Nanobody design against an HTH luxR-type domain-containing protein

Target, from a Planctomycetota bacterium (possibly one domain of the protein): MSQSPIDLTVSQNEIRLTPPRAVLLNKRQWSYLKKRYHMTPREIQIAQLVCQGLANEEIAKRLKIKNGTVKTHVRNLYRKLWVHNKISMLLRFVEDTNGLLDKSAV

Starting nanobody (VHH): EVQLQASGGGLVQAGGSLRLSCAASRSLSGIFSSGWYRQAPGKQRELVASINDRGNTNYPDSVKGRFAISRDNAENTVYLQMNSLKPEDTAVYYCNTVDSSFREFWGQGTQVTVSS

The two are predicted to dock like this:
Amino acid sequence: MSQSPIDLTVSQNEIRLTPPRAVLLNKRQWSYLKKRYHMTPREIQIAQLVCQGLANEEIAKRLKIKNGTVKTHVRNLYRKLWVHNKISMLLRFVEDTNGLLDKSAV
Amino acid sequence: EVQLQASGGGLVQAGGSLRLSCAASRSLSGIFSSGWYRQAPGKQRELVASINDRGNTNYPDSVKGRFAISRDNAENTVYLQMNSLKPEDTAVYYCNTVDSSFREFWGQGTQVTVSS
């Protein structure tokens, strides 16, 4: 048997995956973004968790705050970053920090 | 050493206006971003206006439509026009500027008191 005509429903059955653990941006890059956009400490925390792939409900649980509060912080981040969704937020962060990889991470 | 001087505060009646100024003591290498923050007694410092090198401004809902930030790059000065002031706006106002070399500077603050 070849794998190519394989029953897609069987081979793609759900596997429970944990969120990725990779760190997208380092401490220096977060300091730069904070200064560029005047982000608050809470907004930094939330942006970092967004960059870890967490949904608003997961962020609320992690930070022990209400989901509505997370939504407010995310809306403020969108306004500060001139974006409309989390994917664009991450892209903005990468775009803004791209040149900092040639400098000391500290 | 560059220091920022915030001025223009004072006592004003509710509904009134004030204009704050934030000037550098020496020339900066340029303004990358600037912000005005306020802190009332017992409260955390909060951003009330910011402006970046592209001219984009941001305001929290509590002051949007009432406050306007602007800058004069030739004078390295940042302004905050505050209209329709409310007693809740009473605070010490601090300016912050990040220059083109990404050095961060803070002003010493100016008191704004809004009486009802």
């Amino acid at each position: 048997m070849s794998q190519s005509p394989i029953d897609l429903t069987v081979s793609q059955n759900e596997i429970r995956l944990t969120p990725p653990r990779a760190v997208l941006l380092n401490k220096r890059q977060w300091s730069y973004l904070k200064k560029r956009y005047h982000m608050t400490p809470r907004e930094i925390q939330i942006a970092q968790l967004v960059c870890q792939g967490l949904a608003n409900e997961e962020i609320a649980k992690r930070l022990k705050i209400k989901n509505g509060t997370v939504k407010t912080h995310v809306r403020n981040l969108y306004r500060k970053l001139w974006v409309h969704n989390k994917i664009s937020m991450l892209l903005r962060f990468v775009e803004d920090t791209n040149g900092l990889l040639d400098k000391s991470a500290v | 050493e560059v220091q920022l001087q915030a001025s223009g505060g004072g006592l004003v009646q509710a509904g009134g206006s004030l204009r704050l100024s934030c000037a550098a003591s020496r020339s900066l290498s340029g303004i990358f971003s600037s912000g005005w923050y306020r802190q009332a007694p017992g409260k955390q410092r909060e951003l009330v206006a910011s402006i970046n090198d592209r001219g984009n401004t941001n305001y929290p809902d509590s002051v949007k439509g009432r406050f306007a930030i602007s800058r004069d790059n030739a004078e390295n000065t940042v302004y905050l026009q505050m209209n329709s002031l409310k007693p809740e706006d009473t605070a010490v106002y601090y300016c912050n500027t990040v220059d083109s070399s990404f050095r961060e500077f803070w002003g010493q603050g100016t008191q704004v008191t809004v009486s009802s």

The site was largely basic and aromatic, comprising the target's helical Y32, K35, R36, R79 and K80 and its loop residues H38 and W82. The nanobody initially met it with all three CDRs and two framework residues. Numbering is sequential along each chain and follows no antibody scheme.

All structures were computed, so every effect on binding is a prediction and none was measured. Each step edited the best design so far, called the reference, and was compared with it.

Step 1. The edits F32→L/V98→Y were predicted to outperform the starting design, and the variant became the reference. In CDR1, F32 had rested against the target's Y32 and R36; leucine kept both contacts and added K35. In CDR3, V98 had touched only the target's K35, whereas tyrosine also reached H38. Binder N58 lost its packing against the target's R79. A tyrosine ring can cover both a lysine's hydrocarbon stem and a histidine, though this step alone could not separate the two edits.

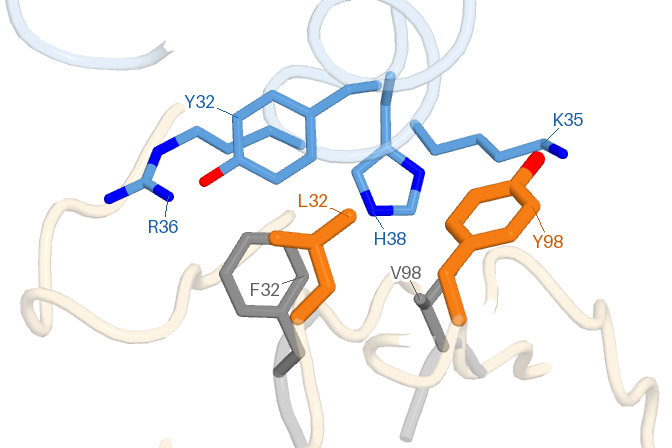
F32→L/V98→Y beside target Y32, K35, R36 and H38, with old side chains in gray, new ones in orange and target residues in blue. Each close-up shows one of several predicted models, with close polar atoms joined by dashes; the discussion ignores those that don't recur across predictions.

Step 2. The G35→V variant looked like a far worse binder in the model and was dropped. G35, in CDR1, had only grazed the target's H38, and with valine no reliable pose emerged. Glycine has no side chain, so a branched replacement may have crowded the histidine or disturbed the neighboring binder residues that held it.

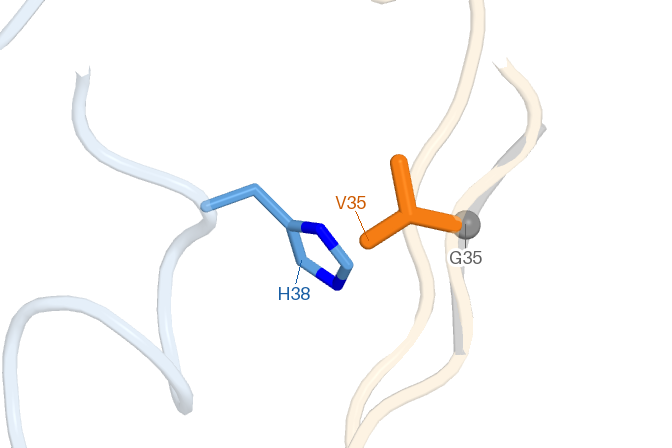
G35→V laid onto the reference pose, with target H38.

Step 3. With Y98→Q installed, the nanobody was predicted to be a much inferior binder, so Y98 stayed. The ring had lain against the target's K35 and H38, while the glutamine variant could not be placed with confidence. Since the starting valine had also supported a pose, the position probably needed nonpolar surface, which a flexible amide supplies poorly.

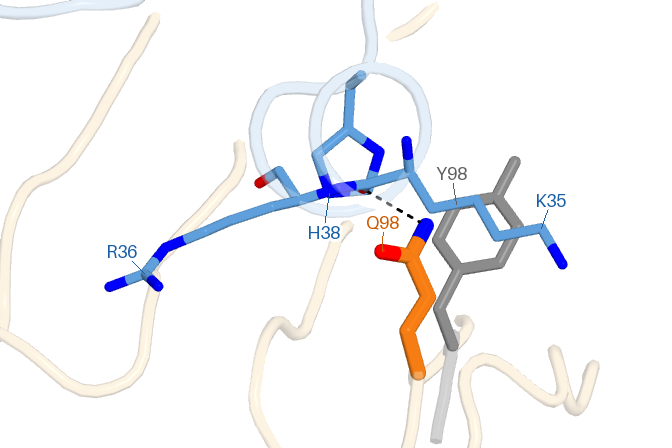
Y98→Q with target K35, R36 and H38.

Step 4. Once D53→S was introduced, the predicted interaction weakened sharply, and the edit was discarded. D53, in CDR2, had formed a salt bridge with the target's R36. Serine is shorter and uncharged, and the variant had no dependable pose. The charge pair was probably an important anchor on this basic surface.

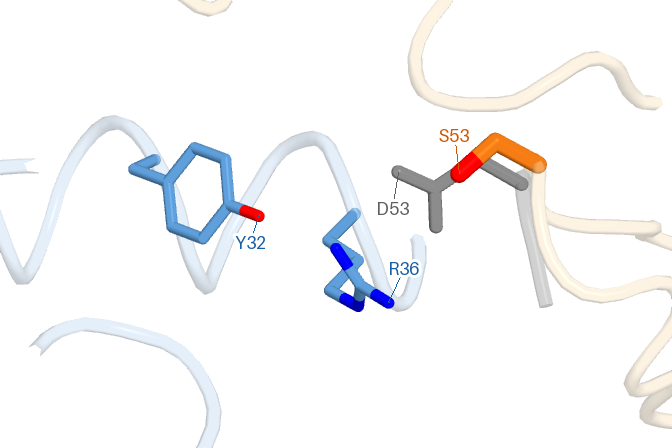
D53→S laid onto the reference pose, with target Y32 and R36.

Step 5. Given N56→D, the model expected improved binding, and this variant became the reference. N56, in CDR2, had packed against the target's W82, which the aspartate only brushed, so direct contacts did not explain the gain. An added negative charge may have suited a region containing the target's R79 and K80, although D56 showed no salt bridge.

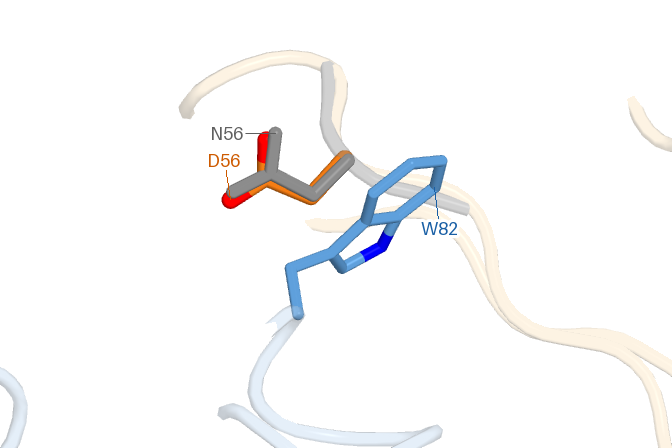
N56→D with target W82.

Step 6. The pair Y98→R/F102→W was predicted to underperform the reference by a wide margin and was not kept. Both edits lay in CDR3, where Y98 had covered the target's K35 and H38, and F102 had leaned on its R28, Y32 and K35. No trustworthy pose remained. Arginine may have been repelled by the basic patch, or tryptophan may have been too bulky; their effects were not separated.

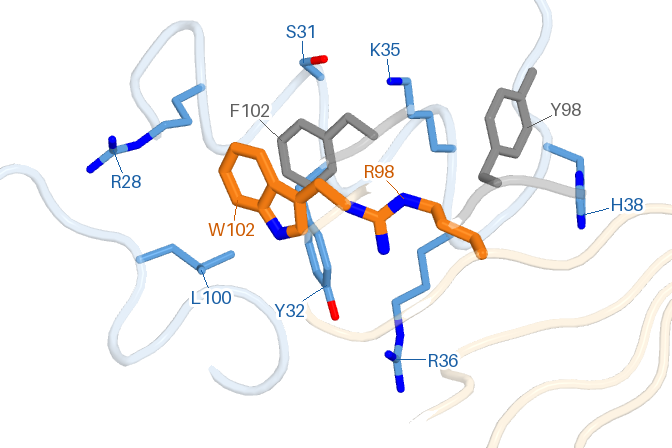
Y98→R/F102→W with target residues including R28, Y32, K35 and H38.

Step 7. The R54→F variant looked like a much poorer binder by prediction, and R54 was retained. This CDR2 arginine had sat near the like charges of the target's R36 and R92, but it also hydrogen-bonded to the target's Y37 and formed a salt bridge with its D96. Phenylalanine could make neither bond and gave no convincing pose. Those bonds apparently outweighed any repulsion.

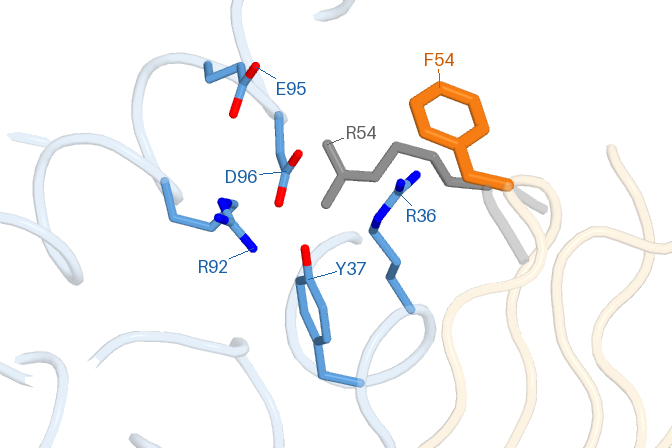
R54→F laid onto the reference pose, with target R36, Y37, R92 and D96.

Step 8. With N52→S/D56→Y installed, the design was expected to bind far less well and was set aside. In CDR2, N52 had packed against the target's R36, and D56 had lightly touched its W82. The variant's placement was uncertain. Serine shortened one side chain, while tyrosine added bulk and removed the charge gained in step 5; either could have been responsible.

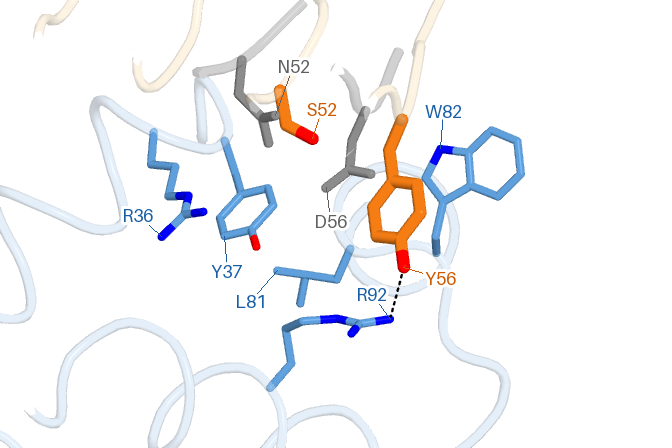
N52→S/D56→Y with target residues including R36 and W82.

Step 9. Once G35→R/Y98→F was introduced, modelled binding weakened greatly, and the reference stood. G35 had just reached the target's H38, and Y98 had covered K35 and H38; the variant found no reliable pose. Because valine alone had been so costly at binder position 35, a long, charged arginine there could have been enough to cause the loss. Whether Y98 needed its hydroxyl remained unknown.

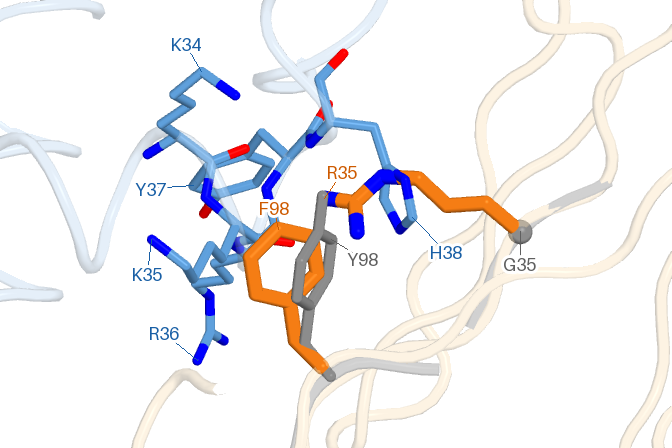
G35→R/Y98→F laid onto the reference pose, with target residues including K35 and H38.

Step 10. Given N52→D, the model expected severely diminished binding, so N52 stayed. The asparagine had rested against the target's R36, and an acid might have seemed a natural partner, yet no pose could be assigned confidently. The contacts did not explain this. Possibly the amide helped shape CDR2, or another negative charge was unwelcome near the binder's D53 and D56.

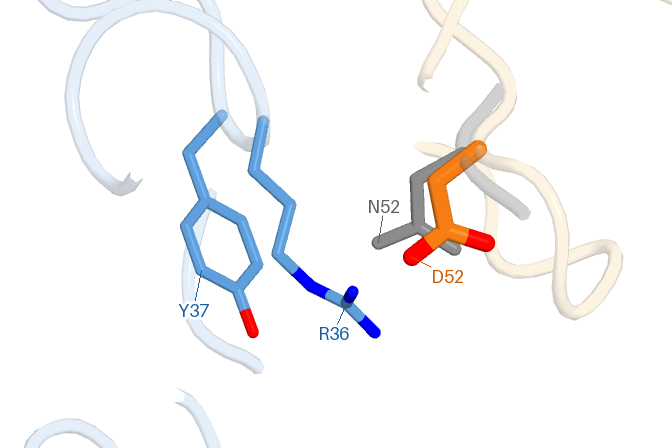
N52→D laid onto the reference pose, with target R36 and Y37.

Step 11. The edit R54→Y was predicted to fall far short of the reference and was rejected. Tyrosine packed against the target's R36 and removed the like-charge approach to R36 and R92, but the hydrogen bond to target Y37 and the salt bridge to D96 disappeared. As in step 7, an aromatic ring seemed a poor exchange for arginine's polar bonds.

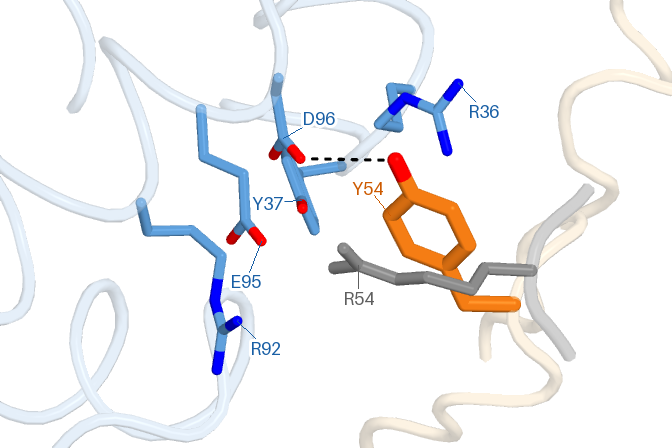
R54→Y with target R36, Y37, R92 and D96.

Step 12. The L32→F variant looked like a better binder in the model and became the reference. Restoring the original CDR1 residue left the same target partners, Y32, K35 and R36, while binder F102 lost its contact with the target's R28. A flat ring may have fitted the tyrosine and the two long basic side chains better than leucine did. This also suggested that the gain in step 1 had come from V98→Y.

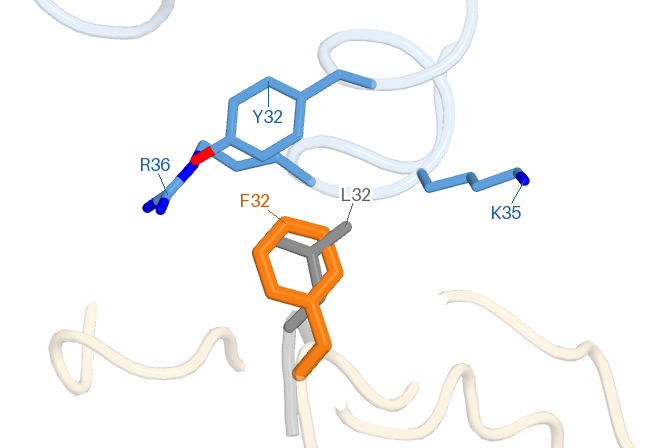
L32→F with target Y32, K35 and R36.

Step 13. With F32→Y installed, the nanobody was predicted to be a far weaker binder, and phenylalanine was kept. F32 had nestled against the target's Y32, K35 and R36, but one added hydroxyl left the model without a dependable pose. Both leucine and phenylalanine had been accommodated, so the spot may have lacked room or a hydrogen-bond partner for a polar tip.

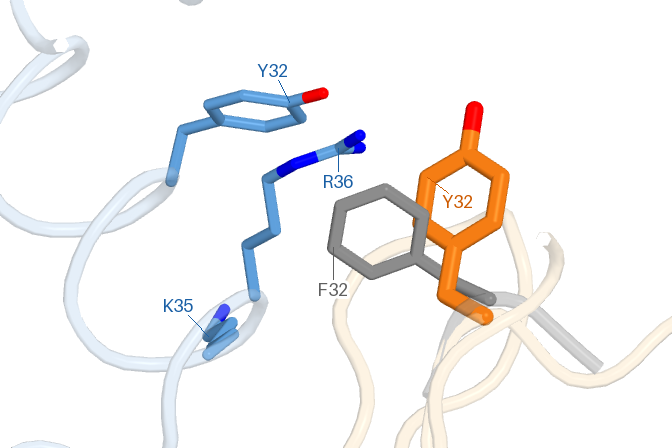
F32→Y with target Y32, K35 and R36.

Step 14. Once N52→Y/D53→W was introduced, the computed interaction weakened drastically, and neither edit was carried forward. N52 had been in marginal contact with the target's R36 and Y37, and D53 had paired with R36. The nanobody now adopted a different pose. Its Y52 lay against R36, while W53 hydrogen-bonded to the backbone of the target's E95 and D96 and packed against those residues, N98 and K103. The new contacts apparently could not compensate for losing the original arrangement and its salt bridge.

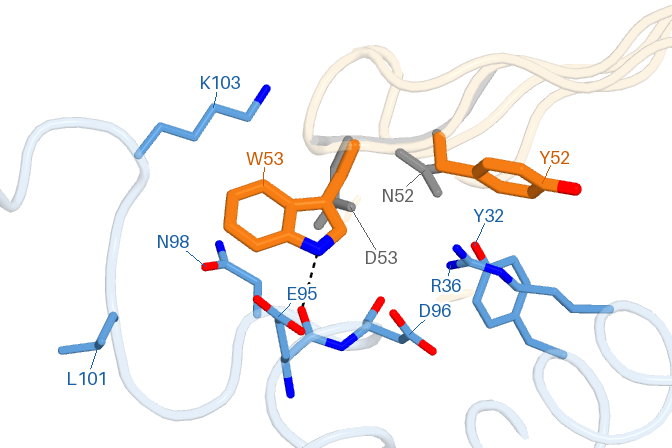
N52→Y/D53→W with the old binder laid onto the new pose, showing target residues including R36, E95, D96, N98 and K103.

Step 15. Given Y98→E, the model expected greatly reduced binding, and the reference was unchanged. Glutamate could in principle have paired with the target's K35, but it replaced the ring covering K35 and H38, and no credible pose resulted. Together with step 3, this suggested that nonpolar packing mattered more here than complementary charge.

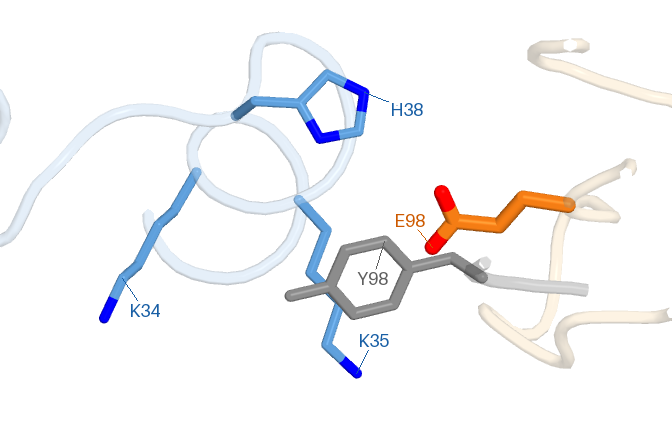
Y98→E with target K34, K35 and H38.

Step 16. The edit R54→D was predicted to rank far below the reference and was dropped. Reversing the charge might have relieved repulsion from the target's R36, but it took away the arginine that bonded to target Y37 and D96. The pose became unreliable. A short acid probably could not bridge those residues and may have been repelled by D96.

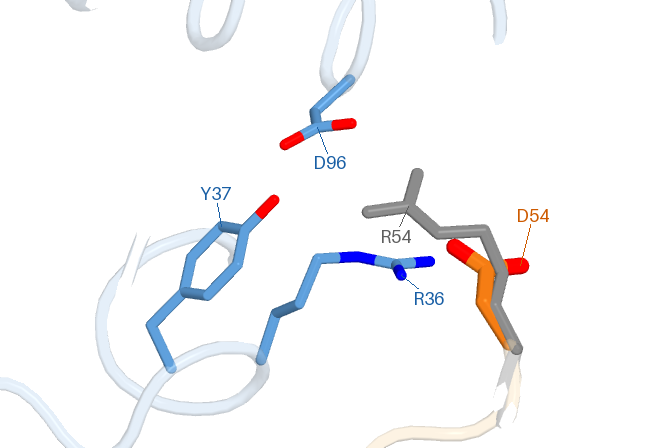
R54→D laid onto the reference pose, with target R36, Y37 and D96.

Step 17. The F32→G/R54→K variant looked like a far worse binder by prediction and was not adopted. Glycine made no stable target contact where F32 had met Y32, K35 and R36. Lysine kept the salt bridge to the target's D96 and packed against R36, but lost the hydrogen bond to target Y37 and sat near the positive R36 and R92. Binder S33 gained a hydrogen bond to the R36 backbone. Losing the ring was a plausible cause, but lysine was never tried alone.

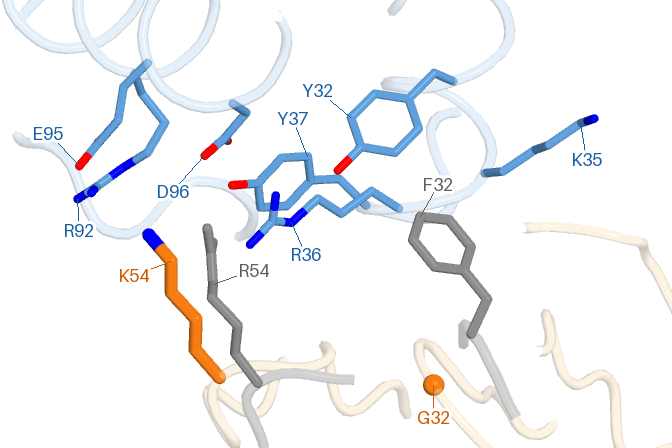
F32→G/R54→K with target residues including Y32, K35, R36, Y37 and D96.

The best design was the reference from step 12, which differed from the start by N56→D/V98→Y. Its predicted binding was far better than the start's, and its modelled interface was moderately confident.

Final nanobody: EVQLQASGGGLVQAGGSLRLSCAASRSLSGIFSSGWYRQAPGKQRELVASINDRGDTNYPDSVKGRFAISRDNAENTVYLQMNSLKPEDTAVYYCNTYDSSFREFWGQGTQVTVSS

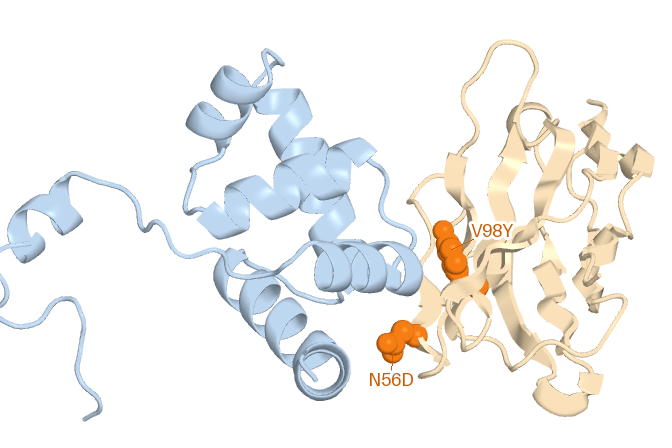
The final complex, with the target in pale blue, the binder in pale orange and side chains that differ from the start as orange spheres.

Overall, the predictions favored aromatic cover for the target's Y32, K35, R36 and H38: phenylalanine at binder position 32 and tyrosine at 98, with F102 alongside. They also favored an acid at binder position 53 to pair with the target's R36, and arginine at 54 to reach its Y37 and D96. Aspartate was preferred to asparagine at binder position 56, for reasons the contacts left open.

The modelled interface further rested on positions that were never edited. The binder's S33, S34 and framework Y37 hydrogen-bonded to the target's H38, and its L47 and S50 packed against that histidine. Binder residues T57 to Y59 made hydrogen bonds to the target's W82 and R79.

The predictions argued against replacing the binder's G35 or N52, adding a hydroxyl to F32, putting flexible polar residues at 98, removing the acid at 53, or placing an aromatic or acidic residue at 54. Although the site was basic, added negative charge was favored only at binder position 56, and was strongly disfavored at 52, 54 and 98.